# A minibinder against a Mesorhizobium response regulator

Our target is a response regulator from Mesorhizobium, possibly just one domain of it: MRKPLALIVEDEPMIVVDIEASLKQAGFAVASEPSCVRARQILALVEPDVVILDVLLQDGVSSSVAEELVARNIPFVVYSATDIEDRGEAFKAGTFVEKPADDSVLVALASSMARHPRLANTLPSG

We start from this 63-residue minibinder: SSEIGRRAARGFEEALRRGDADALKRTYLEALDEMKREGAPDEEAEELRELYVRFIMALIRSQ

Here is the predicted structure of the unmutated complex.
Amino acid sequence: MRKPLALIVEDEPMIVVDIEASLKQAGFAVASEPSCVRARQILALVEPDVVILDVLLQDGVSSSVAEELVARNIPFVVYSATDIEDRGEAFKAGTFVEKPADDSVLVALASSMARHPRLANTLPSG
Amino acid sequence: SSEIGRRAARGFEEALRRGDADALKRTYLEALDEMKREGAPDEEAEELRELYVRFIMALIRSQ
Repeated sequence: MRKPLALIVEDEPMIVVDIEASLKQAGFAVASEPSCVRARQILALVEPDVVILDVLLQDGVSSSVAEELVARNIPFVVYSATDIEDRGEAFKAGTFVEKPADDSVLVALASSMARHPRLANTLPSG
Repeated sequence: SSEIGRRAARGFEEALRRGDADALKRTYLEALDEMKREGAPDEEAEELRELYVRFIMALIRSQ
């Protein structure tokens, strides 16, 4: 059985610690990055099965990350204390959860959204 | 098998030492492709991916 990979994009360390622990207990491999720049760096190197994405990070609004997730059909939760109405259309493709929420809500959404149960691993061959 | 994984791990270490993200990704993709061609168990490919993710995070943090 292949572990699903979750990526947490969040700049508050205590939030990352709590979500990471809960996702690992639910069977996820977990990566985390605190900024848009670093999130895009990791996305260039690996494809997560689900992303938990904060809207406002230290280096700005994460709309460029959301746009990349949409372009690659990577499911994501938009986990934010801020309104996304005028932040960009890409956020609408994600599932919105208002901060604060129990980690169990995020884990349930990540588990249902991740394509891990029957992933057709038909990656393009080189 | 575990031989492919060990070779990949050495490549990951070298790529991290040089700060070379392209080499890191190339090493992963080549090892994964070799594992698939050789019929390696899915568990080995998963372990490779977890190791790769750890090296990605280390590389990004070192910048």

The target site has three parts: a positively charged N-terminus (Met1, Arg2, Lys3), a strand surface (Leu5, Ala29 to Glu33), and a helix presenting Arg38, Gln41, Ile42, Ala44 and Leu45, followed by Val46. The binder lays helix 3 across all three, while its helix 2 meets target Leu45.

Every structure and binding outcome here comes from a model, and none is measured. Mutations are always in the binder, and each variant is built on the running best and compared with it.

## Along the binder's third helix

We begin with p.Glu46Arg and p.Tyr52Phe, which together are predicted to destabilize the complex. Binder Glu46 originally lies against target Arg2 and Lys3, and Tyr52 hydrogen-bonds to the backbone of target Leu45. The variant cannot be placed reliably. Either charge repulsion or the missing hydroxyl could be responsible.

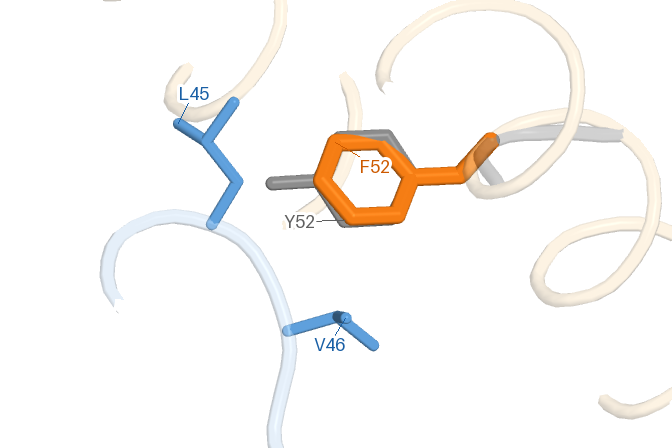
Here p.Tyr52Phe is overlaid on the earlier pose, with the old side chain gray, the new one orange, and target Leu45 and Val46 blue. In every panel, a dashed line is a polar contact in that particular model; the text goes by what most predictions agree on, which may be fewer bonds.

Next, p.Arg61Ala is expected to enhance affinity greatly, and it gives us a new running best. This position, near the end of helix 3, only grazes target Arg38 before and after. Contacts explain little here, though removing a positive charge near another may relieve repulsion.

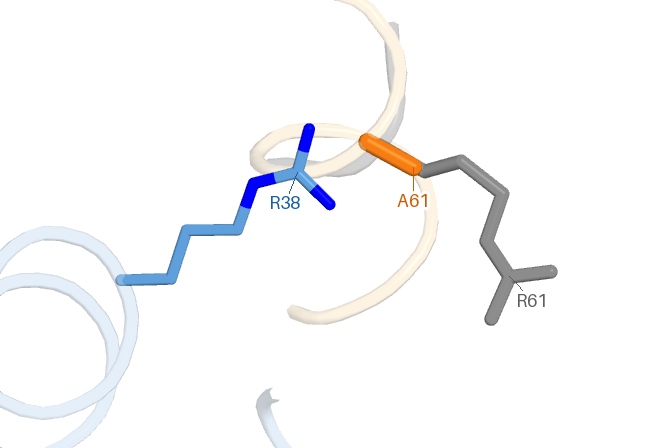
We see p.Arg61Ala beside target Arg38.

With p.Met57Arg, the design is far less likely to bind, by the model. Methionine rests on target Ala31, whereas the arginine variant has no dependable pose. A charged group probably suits this small nonpolar patch poorly.

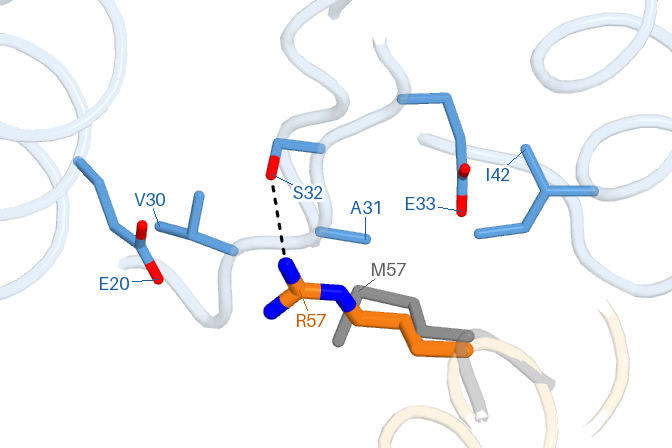
This view shows p.Met57Arg with target Ala31, Ser32, Glu33 and Ile42.

Combining p.Arg49Asp and p.Ala61Gln is predicted to destabilize the complex strongly. Binder Arg49 hydrogen-bonds to the backbone of target Lys3, despite lying close to positive Arg2. Aspartate bonds to both backbones, while Gln61 merely brushes target Arg38. However, binder Tyr52 loses its hydrogen bond, so an attractive charge swap may disturb the wider fit.

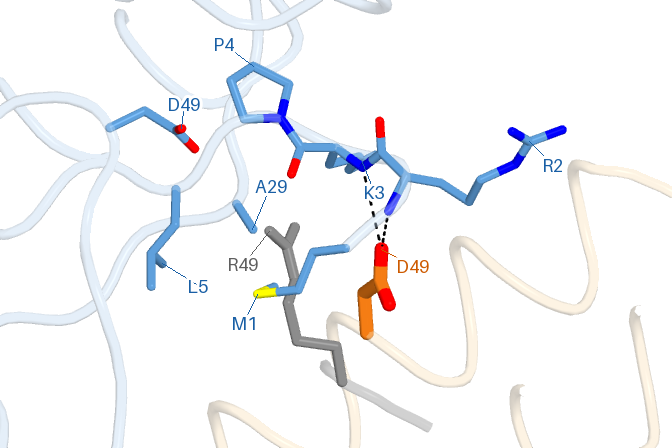
Target Met1, Arg2 and Lys3 are drawn around p.Arg49Asp.

Pairing p.Arg49Asp with p.Ala61Arg is expected to reduce affinity sharply. We have no trustworthy new contacts to inspect. This variant removes the arginine that reaches target Lys3 and restores the one already disfavored near target Arg38, so the aspartate's own effect remains unresolved.

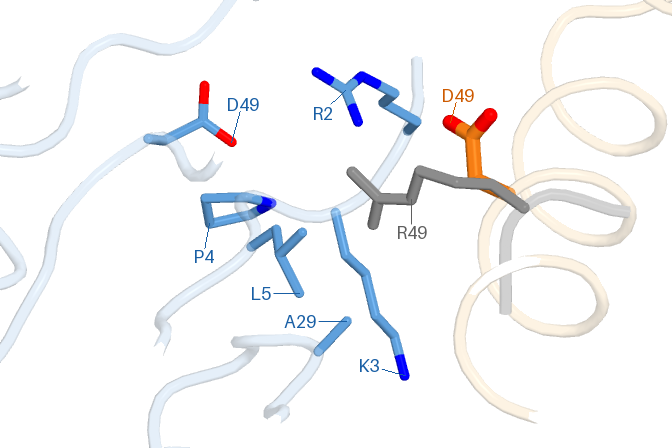
Here p.Arg49Asp appears with target Arg2, Lys3, Pro4 and Leu5.

## Around the target helix and neighboring strands

On helix 2, p.Lys25Asp makes binding much less likely, by the model. Lysine hydrogen-bonds to the backbone of target Ala44 and leans on Leu45. The new pose is uncertain, but a short carboxylate would offer neither lysine's reach nor its hydrogen-bond donor.

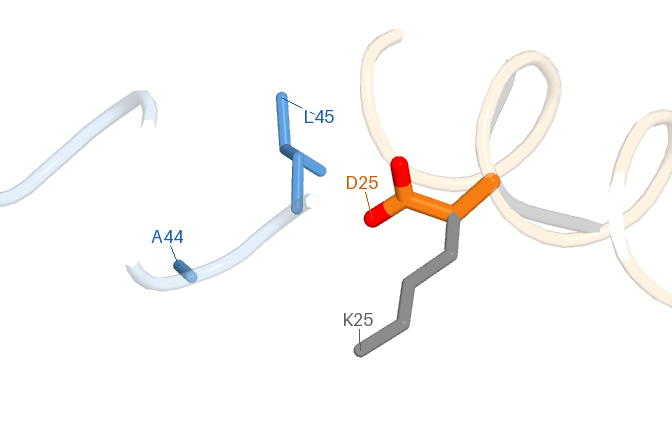
The earlier pose frames p.Lys25Asp beside target Ala44 and Leu45.

Back on helix 3, p.Val53Ala is predicted to destabilize the complex severely. Valine sits against target Ala31, and with alanine the model settles on no convincing arrangement. Presumably a methyl group is too small to cover the strand surface.

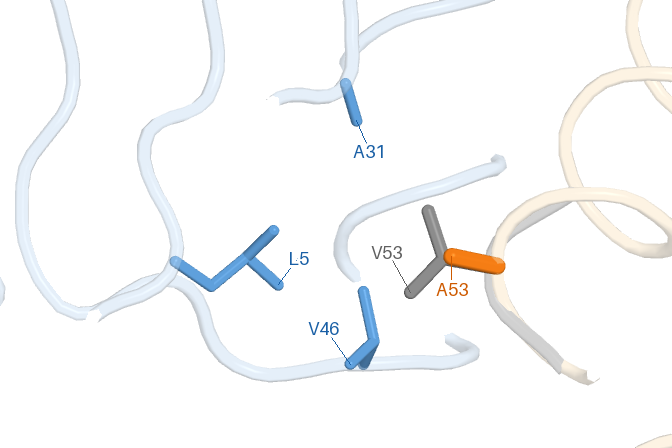
We see p.Val53Ala overlaid on the earlier pose, near target Leu5, Ala31 and Val46.

The mutation p.Ile60Val is expected to reduce affinity. Isoleucine spans target Glu33, Arg38, Gln41 and Ile42, while valine reaches only Arg38 and Gln41. One carbon less apparently costs useful packing where helix meets strand.

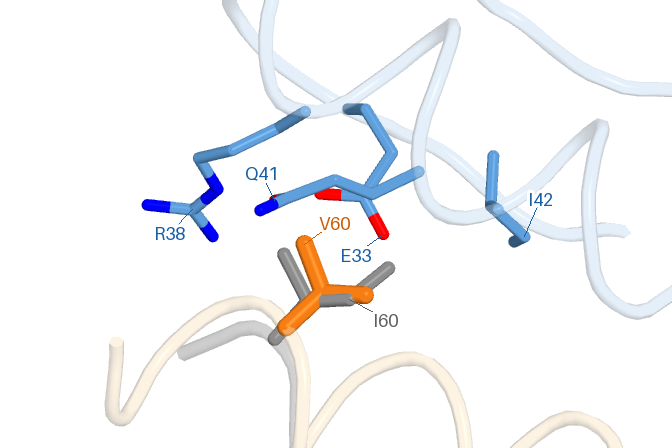
Target Glu33, Arg38, Gln41 and Ile42 surround p.Ile60Val.

With p.Tyr52Trp, predicted affinity is about the same, so we keep tyrosine. The hydrogen bond to the backbone of target Leu45 gives way to packing against Val46. The larger ring may compensate for the lost bond.

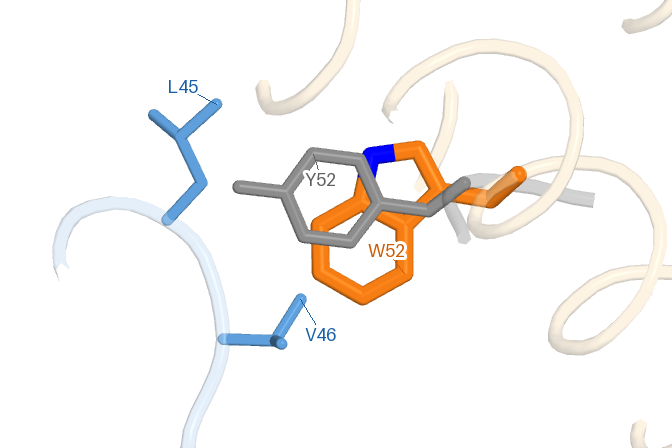
This is p.Tyr52Trp beside target Leu45 and Val46.

Now p.Ile56Ala is predicted to stabilize the complex, and we carry it forward. Isoleucine touches target Ile42, Leu45 and Val46, whereas alanine retains only Leu45. Reduced contact does not explain the gain; perhaps the smaller residue lets the helix seat more comfortably.

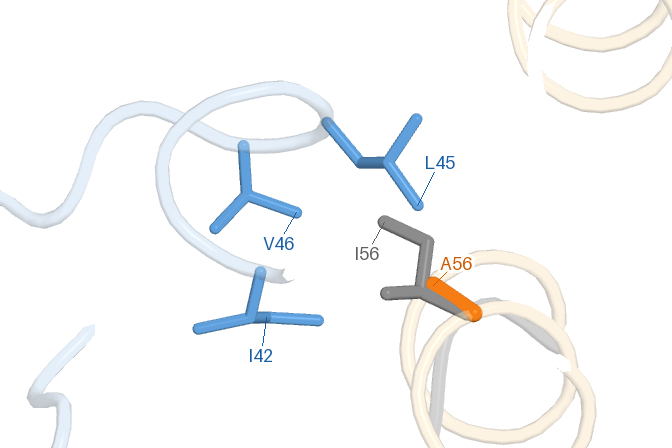
Here p.Ile56Ala faces target Ile42, Leu45 and Val46.

## Across the strand surface

Together, p.Glu50Asp and p.Val53Leu leave predicted stability essentially unchanged, and neither is kept. Binder position 50 loses its salt bridge to target Lys3, while position 53 shifts from target Ala31 to Leu5. Both changes may be tolerated, or their effects may cancel.

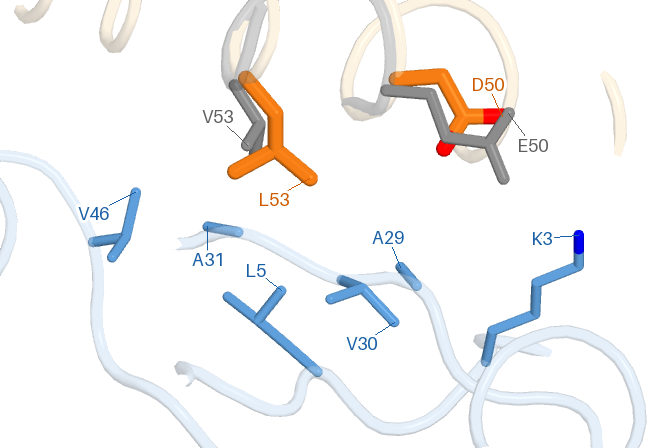
We see p.Glu50Asp and p.Val53Leu with target Lys3, Leu5, Ala29 and Ala31.

The variant with p.Glu46Arg and p.Met57Ala is far less likely to bind, by the model. Binder position 46 moves its backbone hydrogen bond from target Lys3 to Met1 and now lies against Arg2. Binder Ala57 gives up methionine's packing on target Ala31 and Ser32. Like charges and an uncovered strand are both plausible costs.

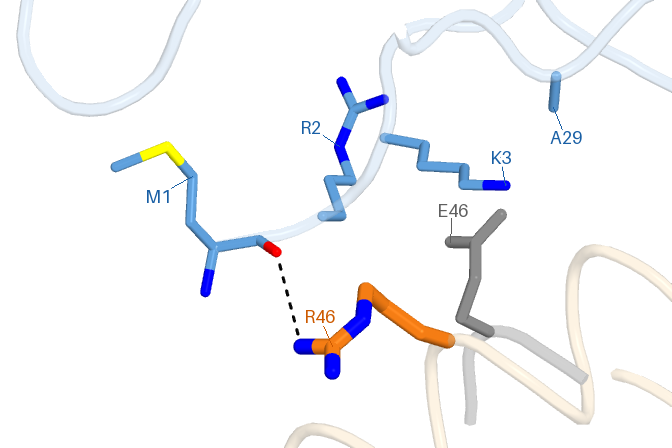
Target Met1, Arg2 and Lys3 are shown with p.Glu46Arg.

On its own, p.Met57Asp is expected to reduce affinity greatly. Packing against target Ala31 and Ser32 disappears, and the carboxylate sits near negative Glu33. Since both charges fare badly here, methionine's nonpolar reach is probably what matters.

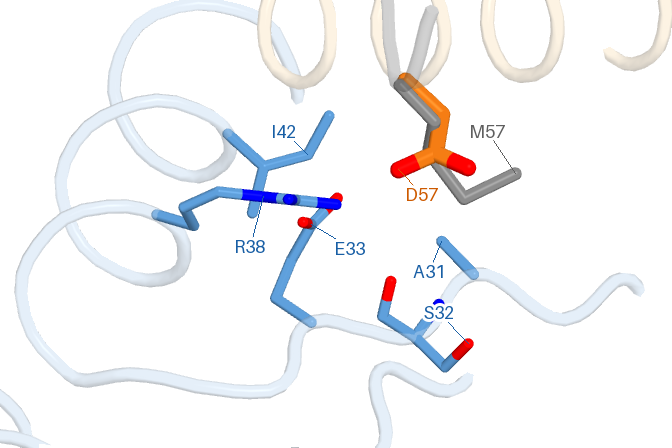
This view places p.Met57Asp near target Ala31, Ser32 and Glu33.

## The target's N-terminus and the Leu45 edge

Making p.Asp42Glu and p.Glu50Asp leaves binding about as likely, by the model, and the running best stands. Binder position 42 trades a backbone hydrogen bond with target Met1 for packing against it. This time Asp50 keeps the salt bridge to target Lys3, suggesting some latitude in the length of these acids.

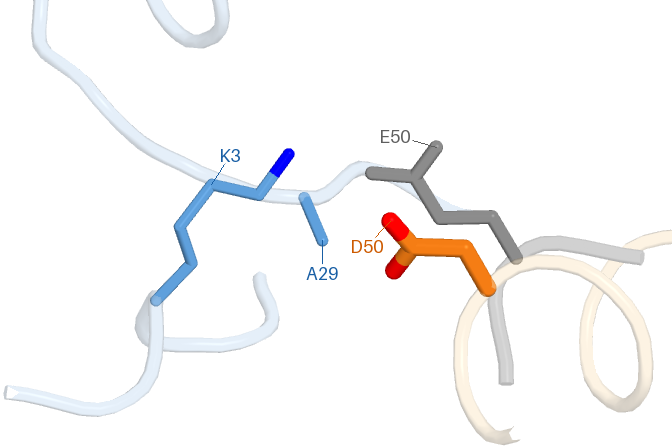
Here p.Glu50Asp appears beside target Lys3 and Ala29.

On helix 2, p.Ala21Ile with p.Leu24Trp is predicted to destabilize the complex markedly. Both original residues only skim target Leu45. Ile21 still does, while Trp24 presses against it, and binder Lys25 and Tyr52 lose their packing there. The added bulk may displace more useful neighbors.

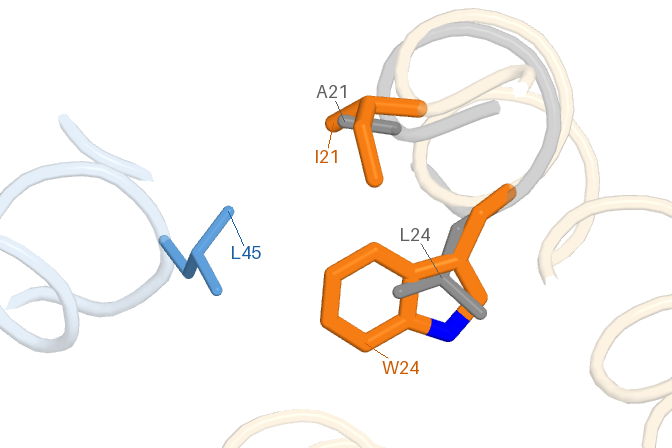
We see p.Ala21Ile and p.Leu24Trp at target Leu45, with the old binder overlaid on the new pose.

Early in helix 3, p.Ala45Lys and p.Glu46Asp are expected to enhance affinity, and both join the running best. Binder Ala45 has no consistent partner, but lysine lies along target Met1, which binder Leu32 and Arg49 now also touch. Binder Asp46 stays against target Lys3 while its backbone hydrogen bond moves from Lys3 to Arg2. The pair seems to enclose the N-terminus better, though we cannot credit either alone.

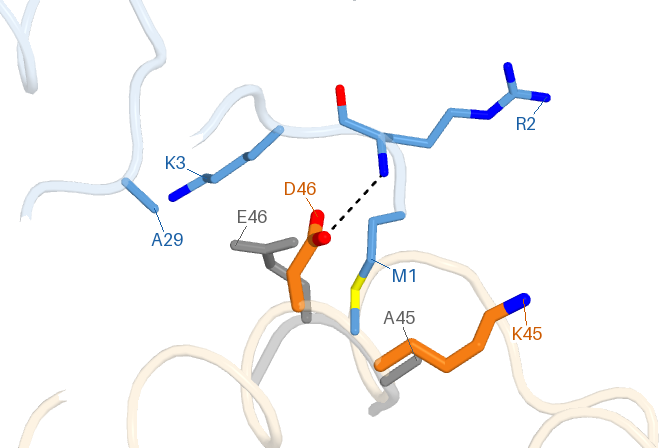
Target Met1, Arg2 and Lys3 are drawn with p.Ala45Lys and p.Glu46Asp.

The mutation p.Glu50Pro makes the design much less likely to bind, by the model. The salt bridge to target Lys3 goes, and proline scarcely reaches target Ala29. An earlier variant loses that bridge without a net penalty, so proline's disruption of the helix is the likelier cause.

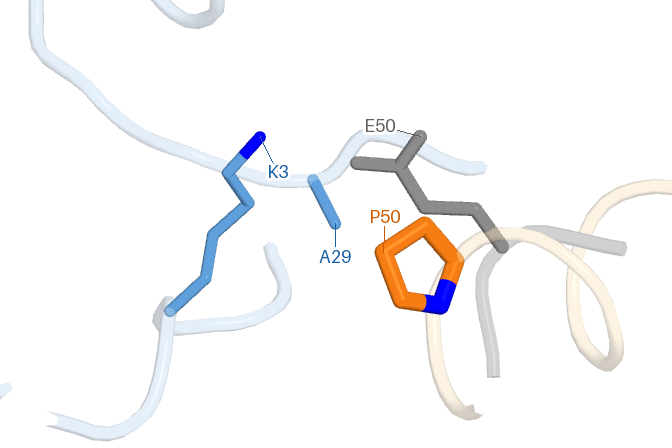
This is p.Glu50Pro near target Lys3 and Ala29.

With p.Lys25Trp, the model expects reduced affinity. The hydrogen bond to the backbone of target Ala44 is lost, and the ring makes only glancing contact with Leu45. As with aspartate, the likely problem is losing a long, flexible donor.

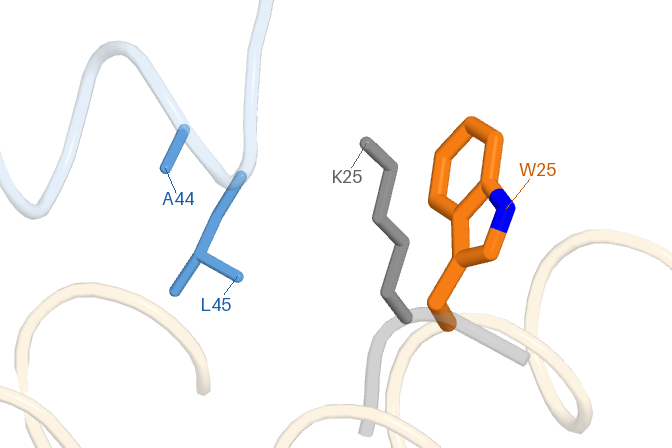
Here p.Lys25Trp sits beside target Ala44 and Leu45.

The pair p.Asp42Ala and p.Asp46Gln is predicted to destabilize the complex. In the running best, binder Asp42 forms a salt bridge with target Arg2; alanine makes no lasting contact. Binder Gln46 bonds to the backbone of target Lys3 instead of Arg2. Removing both acids plausibly weakens attraction to this basic segment.

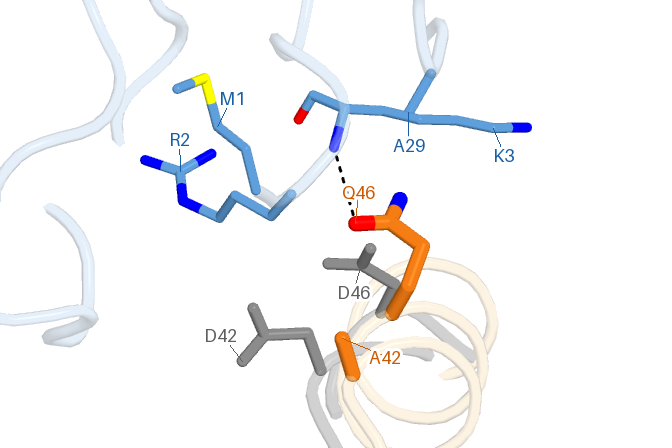
We see p.Asp42Ala and p.Asp46Gln with target Met1, Arg2 and Lys3.

## The whole interface

The best design overall carries p.Ala45Lys, p.Glu46Asp, p.Ile56Ala and p.Arg61Ala. By the model, it is far more likely to bind than the start, and its interface is confidently predicted.

Its sequence is: SSEIGRRAARGFEEALRRGDADALKRTYLEALDEMKREGAPDEEKDELRELYVRFAMALIASQ

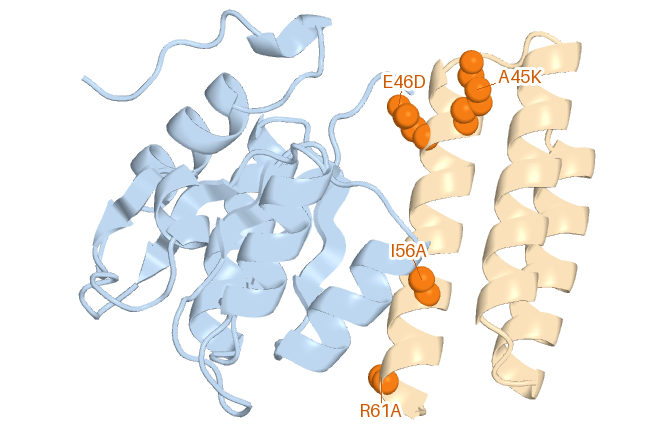
The final complex shows the target in pale blue, the binder in pale orange, and side chains changed from the start as orange spheres.

So what does this target want? At its N-terminus, the predictions favor acids at binder positions 42, 46 and 50 facing target Arg2 and Lys3, with binder Leu32, Lys45 and Arg49 gathered around target Met1. Most of that evidence comes from paired mutations.

Across the target's strands and helix, they favor nonpolar side chains with enough reach: valine or perhaps leucine at binder position 53, methionine at 57 and isoleucine at 60. Around target Ala44 and Leu45, they favor binder Lys25 and a tyrosine or tryptophan at 52. At binder positions 56 and 61, alanine is preferred to the larger starting residues.

The predictions argue against charge at binder position 57, smaller residues at 53 or 60, proline at 50, and aspartate or tryptophan at 25. Less directly, they discourage arginine at 46, aspartate at 49, and combined bulk at 21 and 24.